Target, aminoglycoside 6'-N-acetyltransferase from Hyphomicrobiales: MFVFRPVTEADLPLLLRWLAEPHVRRWWGEPEVEAEEIRGHFSDPLVNPYLVLLDGEPIGYIQSYVVDGPEHPYGDQPAGTVGIDQFIGPRSHIGRGLGPQMIEAFVAGLFEQGVERIIIDPHPDNRPAIRAYEKAGFRVFDQRQTEDGPALMMARDRARRRERDD

Starting binder, a 119-residue nanobody: EVQLVESGGGVVQPGRSLRLSCAASGFTLRNFGMSWVRQAPGKGLEWIGDIKLGGRTKYNPSLKSLVTISRDDSTNTLYLQMNSLRAEDTAIYYCAKQYLVPPDEYNLWGKGTLVTVSS

The two are predicted to dock like this:
């Protein structure tokens, strides 16, 4: 059972250790810089940082942000689009299909709350992440240069059908 | 910068209605789930209800017939309409911005507005 618990100050030492792991650091950057950026999210209500637990065990990190106006870097997306960033923390947990499962569980929660479109922006060379996102139902729609480098833009829209019998 | 400010509280007679406002600044209300929560003197927090991104509302079953939550996107303001007020409705009323997952956690609170129901 996946649980998404809001990150607190007490979680930062664990997150710093995970950010230092090679499989995270390669794509997220300098561990201390990234941990401080996560601390900054505590005072930004437009970004929701989460510790991810599986059966009570901390396994990863996910954050969501809302595209809240045309000034947002992704402001060409529909208003209220939610972007996500994530990693699996412990090295022992990568390559076991947990990434797609975690993403599916989180995406289901977002759709339940009325989110219509979810985006994710992996580095184009991060093929394992791209495969995980494809397994989680995301599809490529663009590629861009951002302040953080090239990004492969992927999206998943809420699957909804008109109710026939209702 | 990013804040919620409640208003509309005060002293009101039993049986009257009251509308509370919650003005949001620094973000667009309708892109987030929002809640009204109250705290009576000496009591814990009591959830009143939610409004979700699509405008769907849910209410505490014990209050459902007495309250209505609405939102005005043009003024970026959340409302709580309360009817048939009673002494037990005396409380500080807060609006709060939800986490989207799970929606029962909050990452932004207003300072609250006091409603006193007394004859």

The target site combines a hydrophobic patch (Phe4, Pro6 and Tyr50 on strands, Phe106 and Leu110 on a helix) with loops around Pro45, Asp68 and Gly80. The binder's CDR3 loop covers the patch and reaches target Pro45, CDR1 lies by target Asp68, and CDR2 meets target Gly114 and Val115. Numbering is sequential along each chain and follows no antibody scheme. All structures and binding outcomes here are computed, not measured.

CDR3 Leu100 rests against target Leu110. What does L100H do?

Result: Predicted affinity is essentially unchanged, so the starting design stays. Histidine still touches target Leu110, apparently an adequate stand-in here, and binder Arg56 gains a hydrogen bond to the backbone of target Glu112.

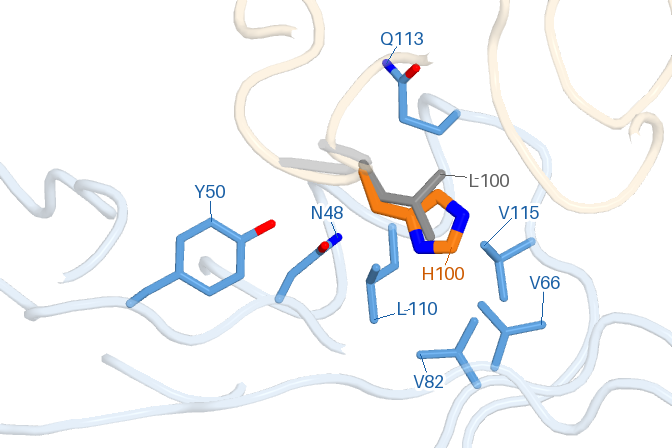
L100H, with the old side chain gray, the new one orange, and target residues including Tyr50 and Leu110 blue. The close-ups each come from a single predicted structure, whose polar contacts are dashed; only those that persist from model to model count as bonds in the text.

CDR1 Phe32 touches target Leu46 and Val66, while CDR3 Val101 sits among target Phe4, Phe106, Gly109 and Leu110. How do F32Y and V101F fare together?

Result: Predicted affinity decreases, and the pair is dropped. The binder cannot be placed reliably. Phenylalanine may crowd the patch, but either substitution could be responsible.

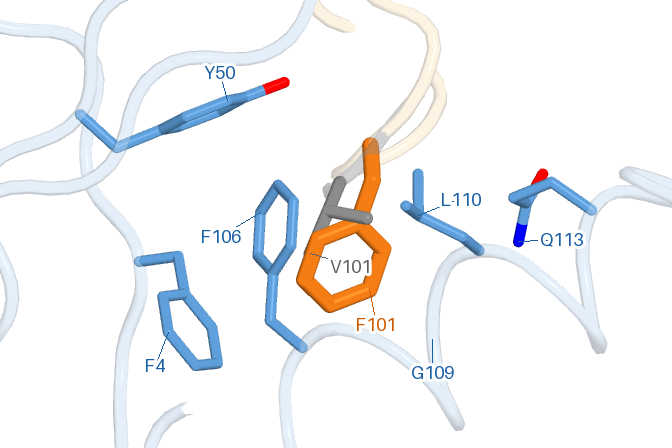
V101F near target Phe4, Phe106 and Leu110.

In CDR3, Tyr99 lies against target Pro6, Asn48 and Tyr50, and Pro103 against target Gln113. What follows from Y99R with P103N?

Result: A large decrease in predicted affinity rules this candidate out. Its binding position is uncertain, though losing an aromatic face and a loop-stiffening proline could both matter.

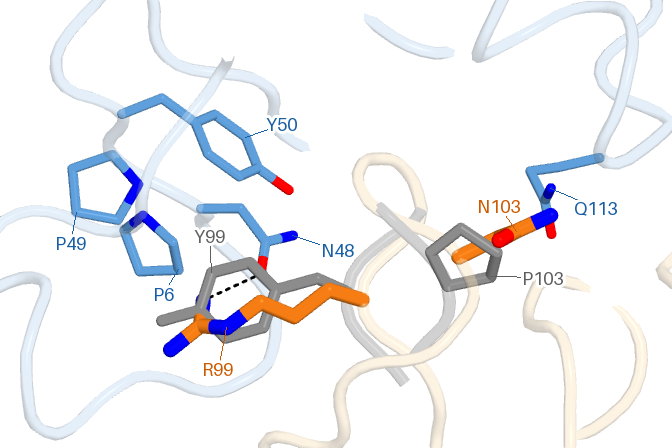
Y99R and P103N with target Pro6, Tyr50 and Gln113.

CDR3 Lys97 touches target Pro45 and hydrogen-bonds to its backbone. What happens with K97A?

Result: Predicted affinity decreases sharply, and lysine stays. No dependable complex emerges, but alanine's side chain cannot form that hydrogen bond, which suggests lysine is an anchor.

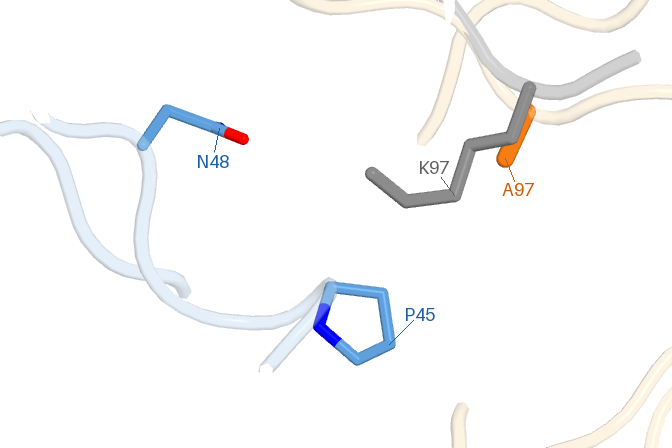
K97A beside target Pro45 and Asn48.

CDR3 Pro102 only grazes target Phe4 and Tyr50. What is the effect of P102S?

Result: Predicted affinity increases, making this the best design so far. Serine hydrogen-bonds to the backbone of target Phe4. The backbone of binder Leu100 gains bonds to target Asn48 and Tyr50, and binder Val101 settles against that tyrosine, although binder Asn107 loses its bond to target Asn48. Removing proline's constraint probably lets the loop align its polar groups with the target's.

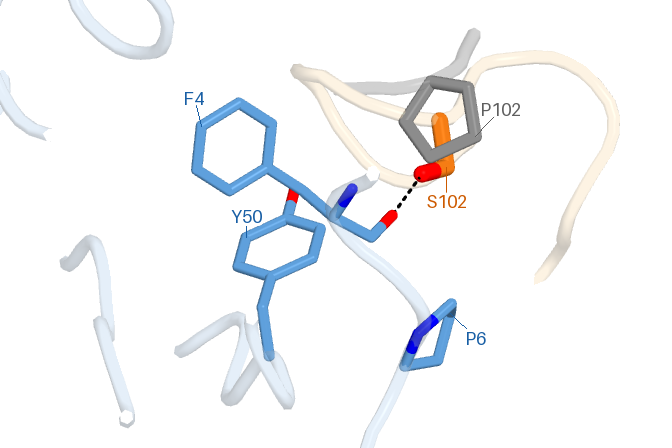
P102S with target Phe4, Pro6 and Tyr50.

Binder Tyr99 contacts target Pro6, Asn48 and Tyr50, while CDR3 Asn107 touches target Pro45 and bonds to its backbone. What comes of Y99F with N107R?

Result: The pair brings a large decrease in predicted affinity and is discarded. Phenylalanine keeps tyrosine's partners. Arginine leaves target Pro45 to hydrogen-bond with target Asn48 and the backbones of His41, Phe42, Asp44 and Val47. Binder Leu108 also loses that proline, so the new bonds may not repay the disturbance around it.

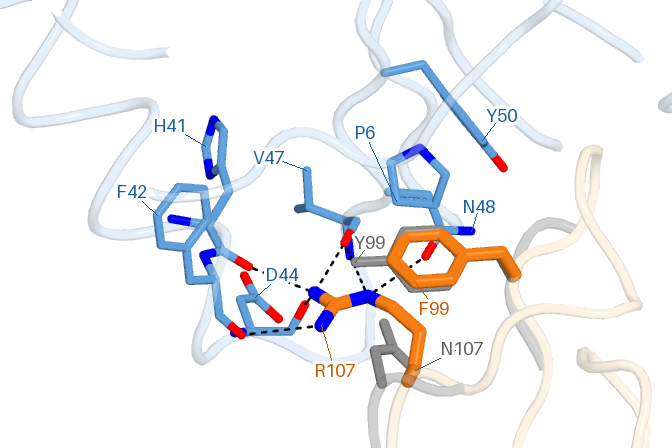
N107R and Y99F with target His41, Asp44, Asn48 and Tyr50.

CDR1 Asn31 hydrogen-bonds to target Asp68 and touches Gly80, while CDR2 Leu53 meets target Gln113, Gly114 and Val115. How does N31Y with L53I compare?

Result: Predicted affinity increases, and both substitutions are carried forward. Tyrosine spreads over target Val66, Asp68, Ala79 and Gly80, while isoleucine keeps target Gln113 and Gly114. Binder Phe27 and Leu100 pick up target Leu46 and Val82, respectively. The ring's broader coverage is a plausible reason, though neither substitution is tested alone.

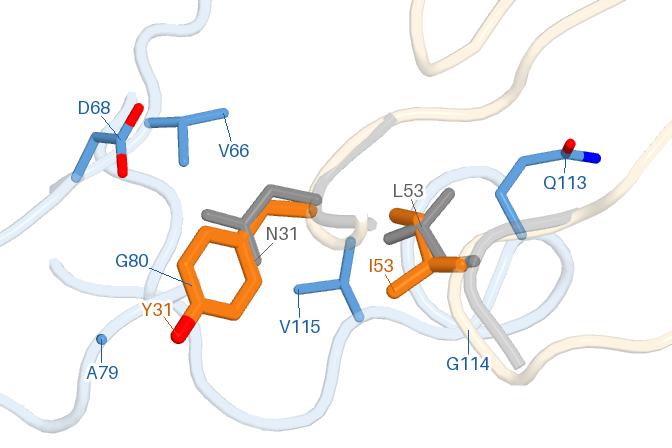
N31Y and L53I with target Asp68, Ala79, Gly80 and Gly114.

Binder Tyr31 now spans target Val66, Asp68, Ala79 and Gly80, and binder Leu100 touches target Val82 and Leu110. What do Y31I and L100Y do?

Result: Predicted affinity holds about level, and neither is adopted. Isoleucine misses target Ala79. The new tyrosine adds target Val66 and Val115 but loses the backbone bond to target Tyr50, so gains and losses may cancel.

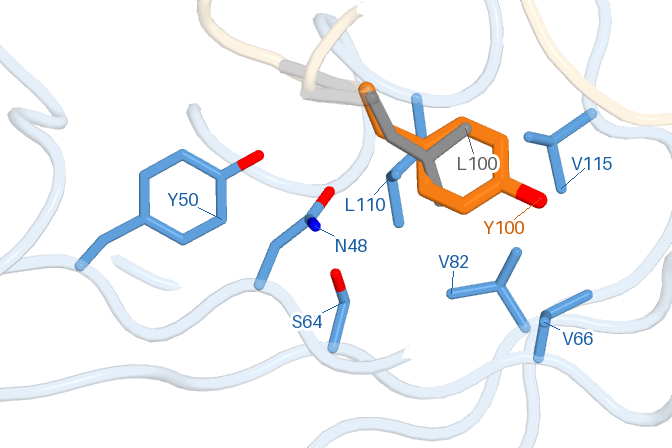
L100Y among target Val66, Val82, Leu110 and Val115.

Binder Phe32 leans on target Leu46 and Val66, and binder Tyr99 on target Pro6, Asn48 and Tyr50. What about F32R with Y99F?

Result: An increase in predicted affinity makes this the best design so far. Arginine keeps contact with target Val66 and forms a salt bridge with target Asp68. Phenylalanine retains tyrosine's partners and adds target Pro49, suggesting the hydroxyl is dispensable. Charge pairing may drive the gain, but the two effects are not separated.

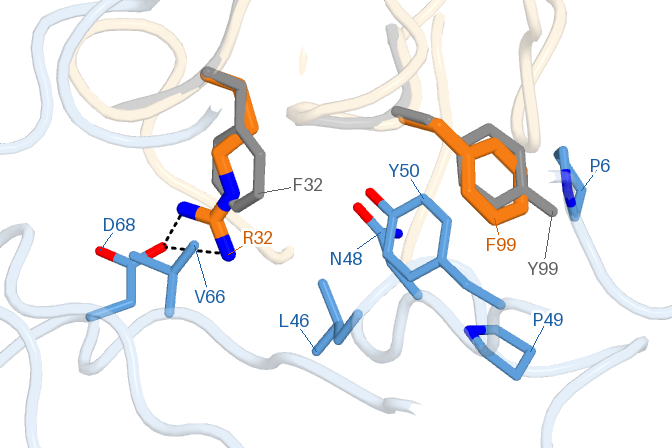
Y99F and F32R with target Pro49, Tyr50, Val66 and Asp68.

Binder Pro103 touches target Gln113, and binder Asn107 bonds to target Pro45. How do P103Q and N107W fare?

Result: Predicted affinity decreases steeply, and both are set aside. With no trustworthy placement, it is only a guess that tryptophan is too bulky or that the loop misses its proline.

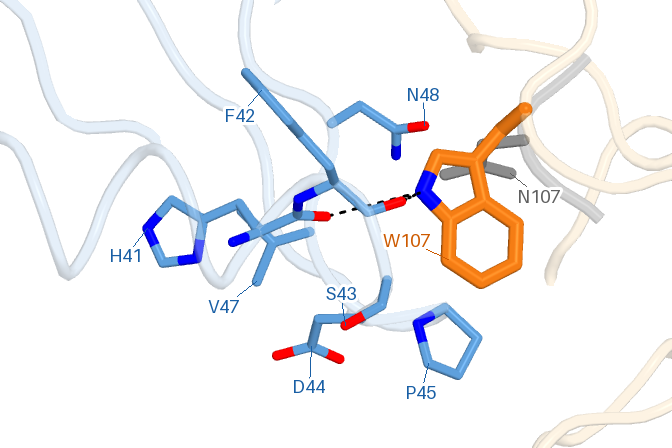
N107W beside target Phe42, Asp44 and Pro45.

Binder Arg32 pairs with target Asp68, and binder Leu100 contacts target Leu110. What happens with R32F and L100V?

Result: This candidate is rejected with a large decrease in predicted affinity. Phenylalanine returns to target Leu46 and Val66, and target Asp68 loses both the salt bridge and its hydrogen bonds with binder Thr28. Valine keeps leucine's contacts and adds target Gln113, so the losses at the aspartate seem the likelier cause, although valine may contribute.

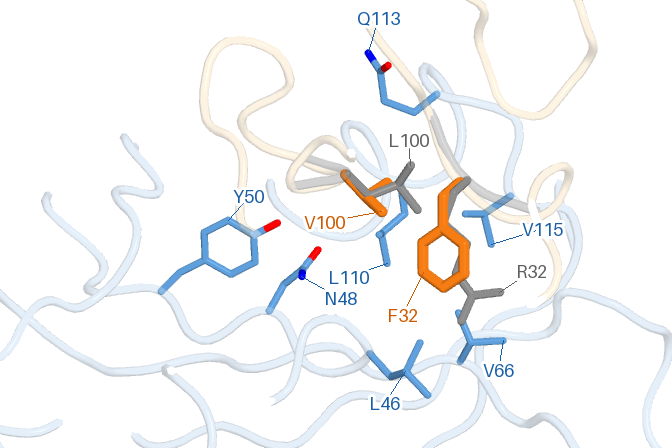
L100V and R32F with target Leu46, Val66, Leu110 and Gln113.

Binder Leu100 touches target Leu110 and bonds through its backbone to target Asn48 and Tyr50, while binder Ser102 bonds to target Phe4. What does L100F with S102G bring?

Result: Predicted affinity decreases, so neither is kept. Phenylalanine adds target Val66 and Val82 and trades its bond with target Asn48 for one with Gln113. Glycine merely brushes target Phe4. The lost serine bond and a floppier loop may outweigh the added surface.

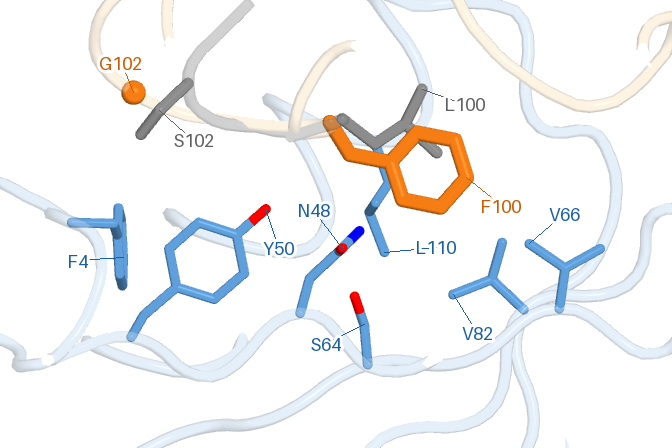
L100F and S102G with target Phe4, Val66, Val82 and Leu110.

Binder Arg32 holds target Asp68, and binder Asn107 holds target Pro45. What is the effect of R32F with N107G?

Result: Predicted affinity decreases greatly, leaving the best design so far unchanged. Phenylalanine meets target Leu46 and Val66, and glycine makes no lasting contact. Two polar attachments disappear, and either loss could account for the drop.

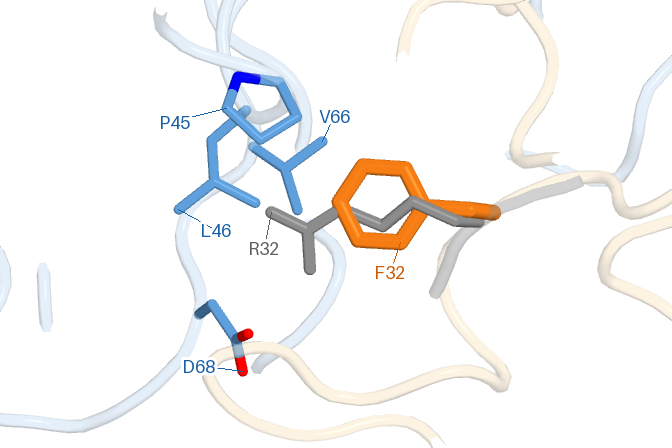
R32F near target Leu46, Val66 and Asp68.

In the best design so far, Tyr31 lies over target Ala79 and Gly80, and binder Leu100 touches target Leu110. How do Y31V and L100F compare?

Result: There is a large decrease in predicted affinity, and the pair is dropped. The modelled complex is too uncertain for contacts to explain why.

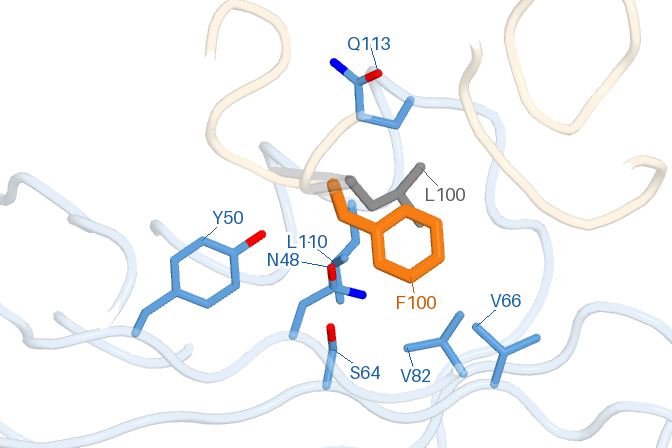
L100F with target Tyr50, Val82 and Leu110.

CDR3 Gln98 lightly touches target Asn48 and Gln113, while binder Phe99 covers target Pro6, Asn48, Pro49 and Tyr50. What follows from Q98S with F99N?

Result: Predicted affinity decreases sharply, and neither is retained. No reliable arrangement emerges. As with Y99R, removing the ring is a plausible cause, but both candidates carry a second substitution.

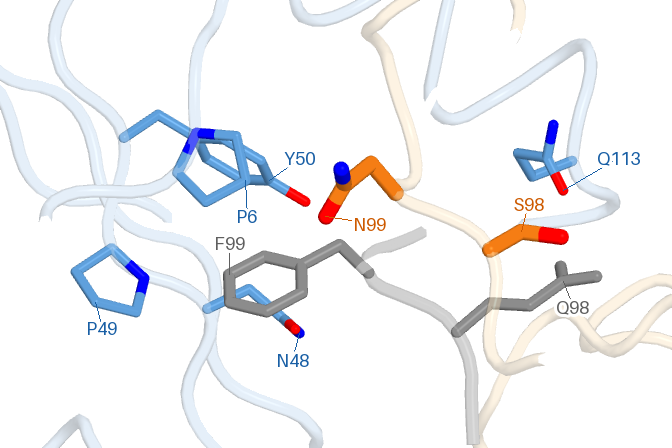
F99N and Q98S with target Pro6, Asn48, Pro49 and Tyr50.

Binder Leu100 touches target Leu110, with backbone bonds to target Asn48 and Tyr50 that it lacked at the start. What does L100H do in this setting?

Result: This time predicted affinity decreases greatly, so leucine stays. Histidine hydrogen-bonds to target Ser64 and touches target Val82 and Leu110, but the bond to target Asn48 disappears and binder Phe99 loses target Pro49. A substitution that was neutral earlier may now disturb a more closely fitted loop.

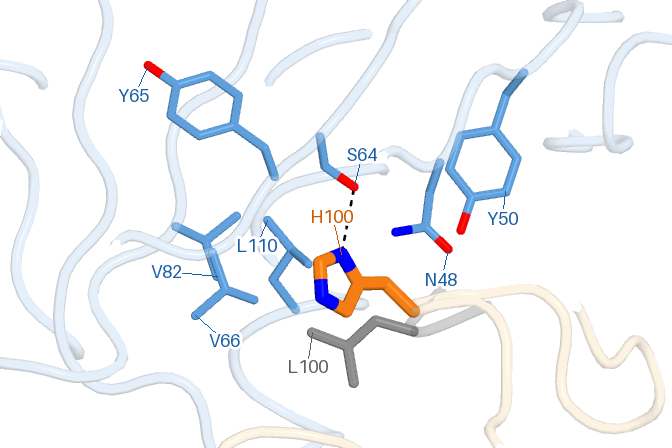
L100H with target Asn48, Ser64, Val82 and Leu110.

Binder Asn107 rests on target Pro45 and bonds to its backbone. What does N107G do alone?

Result: Predicted affinity decreases steeply, and asparagine stays. Glycine scarcely reaches target Pro45, and target Asn48 gains a bond with binder Lys97 while losing one with binder Leu100. Asparagine's side chain probably secures this end of CDR3.

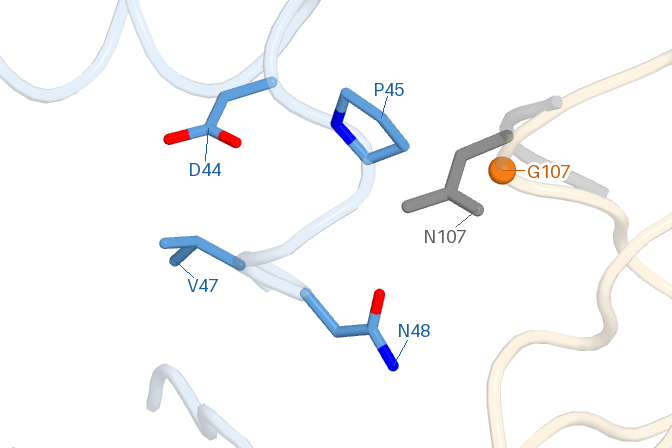
N107G beside target Asp44, Pro45 and Asn48.

The best design overall carries N31Y, F32R, L53I, Y99F and P102S. Its predicted affinity is far higher than the starting design's, and its interface is modelled with confidence.

Final sequence: EVQLVESGGGVVQPGRSLRLSCAASGFTLRYRGMSWVRQAPGKGLEWIGDIKIGGRTKYNPSLKSLVTISRDDSTNTLYLQMNSLRAEDTAIYYCAKQFLVSPDEYNLWGKGTLVTVSS

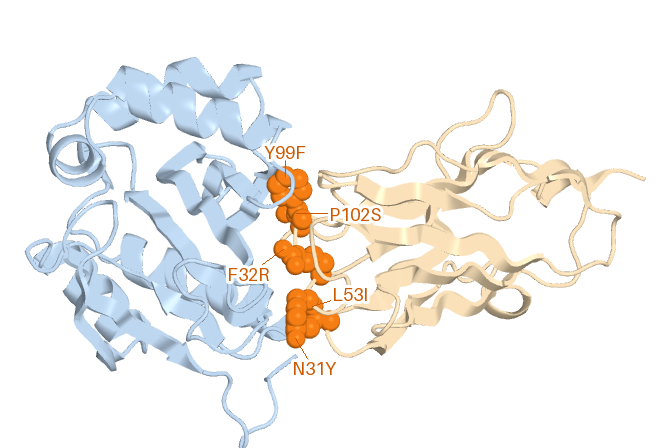
The final complex, with the target pale blue, the binder pale orange, and side chains that differ from the start as orange spheres.

The predictions favor a binder that covers the hydrophobic patch and fastens to the loops around it. In CDR3, that means an aromatic ring at 99, moderately sized aliphatic residues at 100 and 101 with backbones bonded to the target, and serine at 102 to reach the backbone of target Phe4. Binder Lys97 and Asn107 both hydrogen-bond to target Pro45, and removing either side chain alone is very costly. In CDR1, the predictions favor tyrosine at 31 and a positive arginine at 32 facing target Asp68, although these, like isoleucine at 53, are supported only by paired substitutions.

The predictions argue against glycine or bulky residues at binder position 107, nonaromatic residues at 99, and giving up the salt bridge. Larger rings at 100 and 101 bring no gain in the candidates tried, and histidine at 100 is best avoided once the loop's backbone bonds are in place.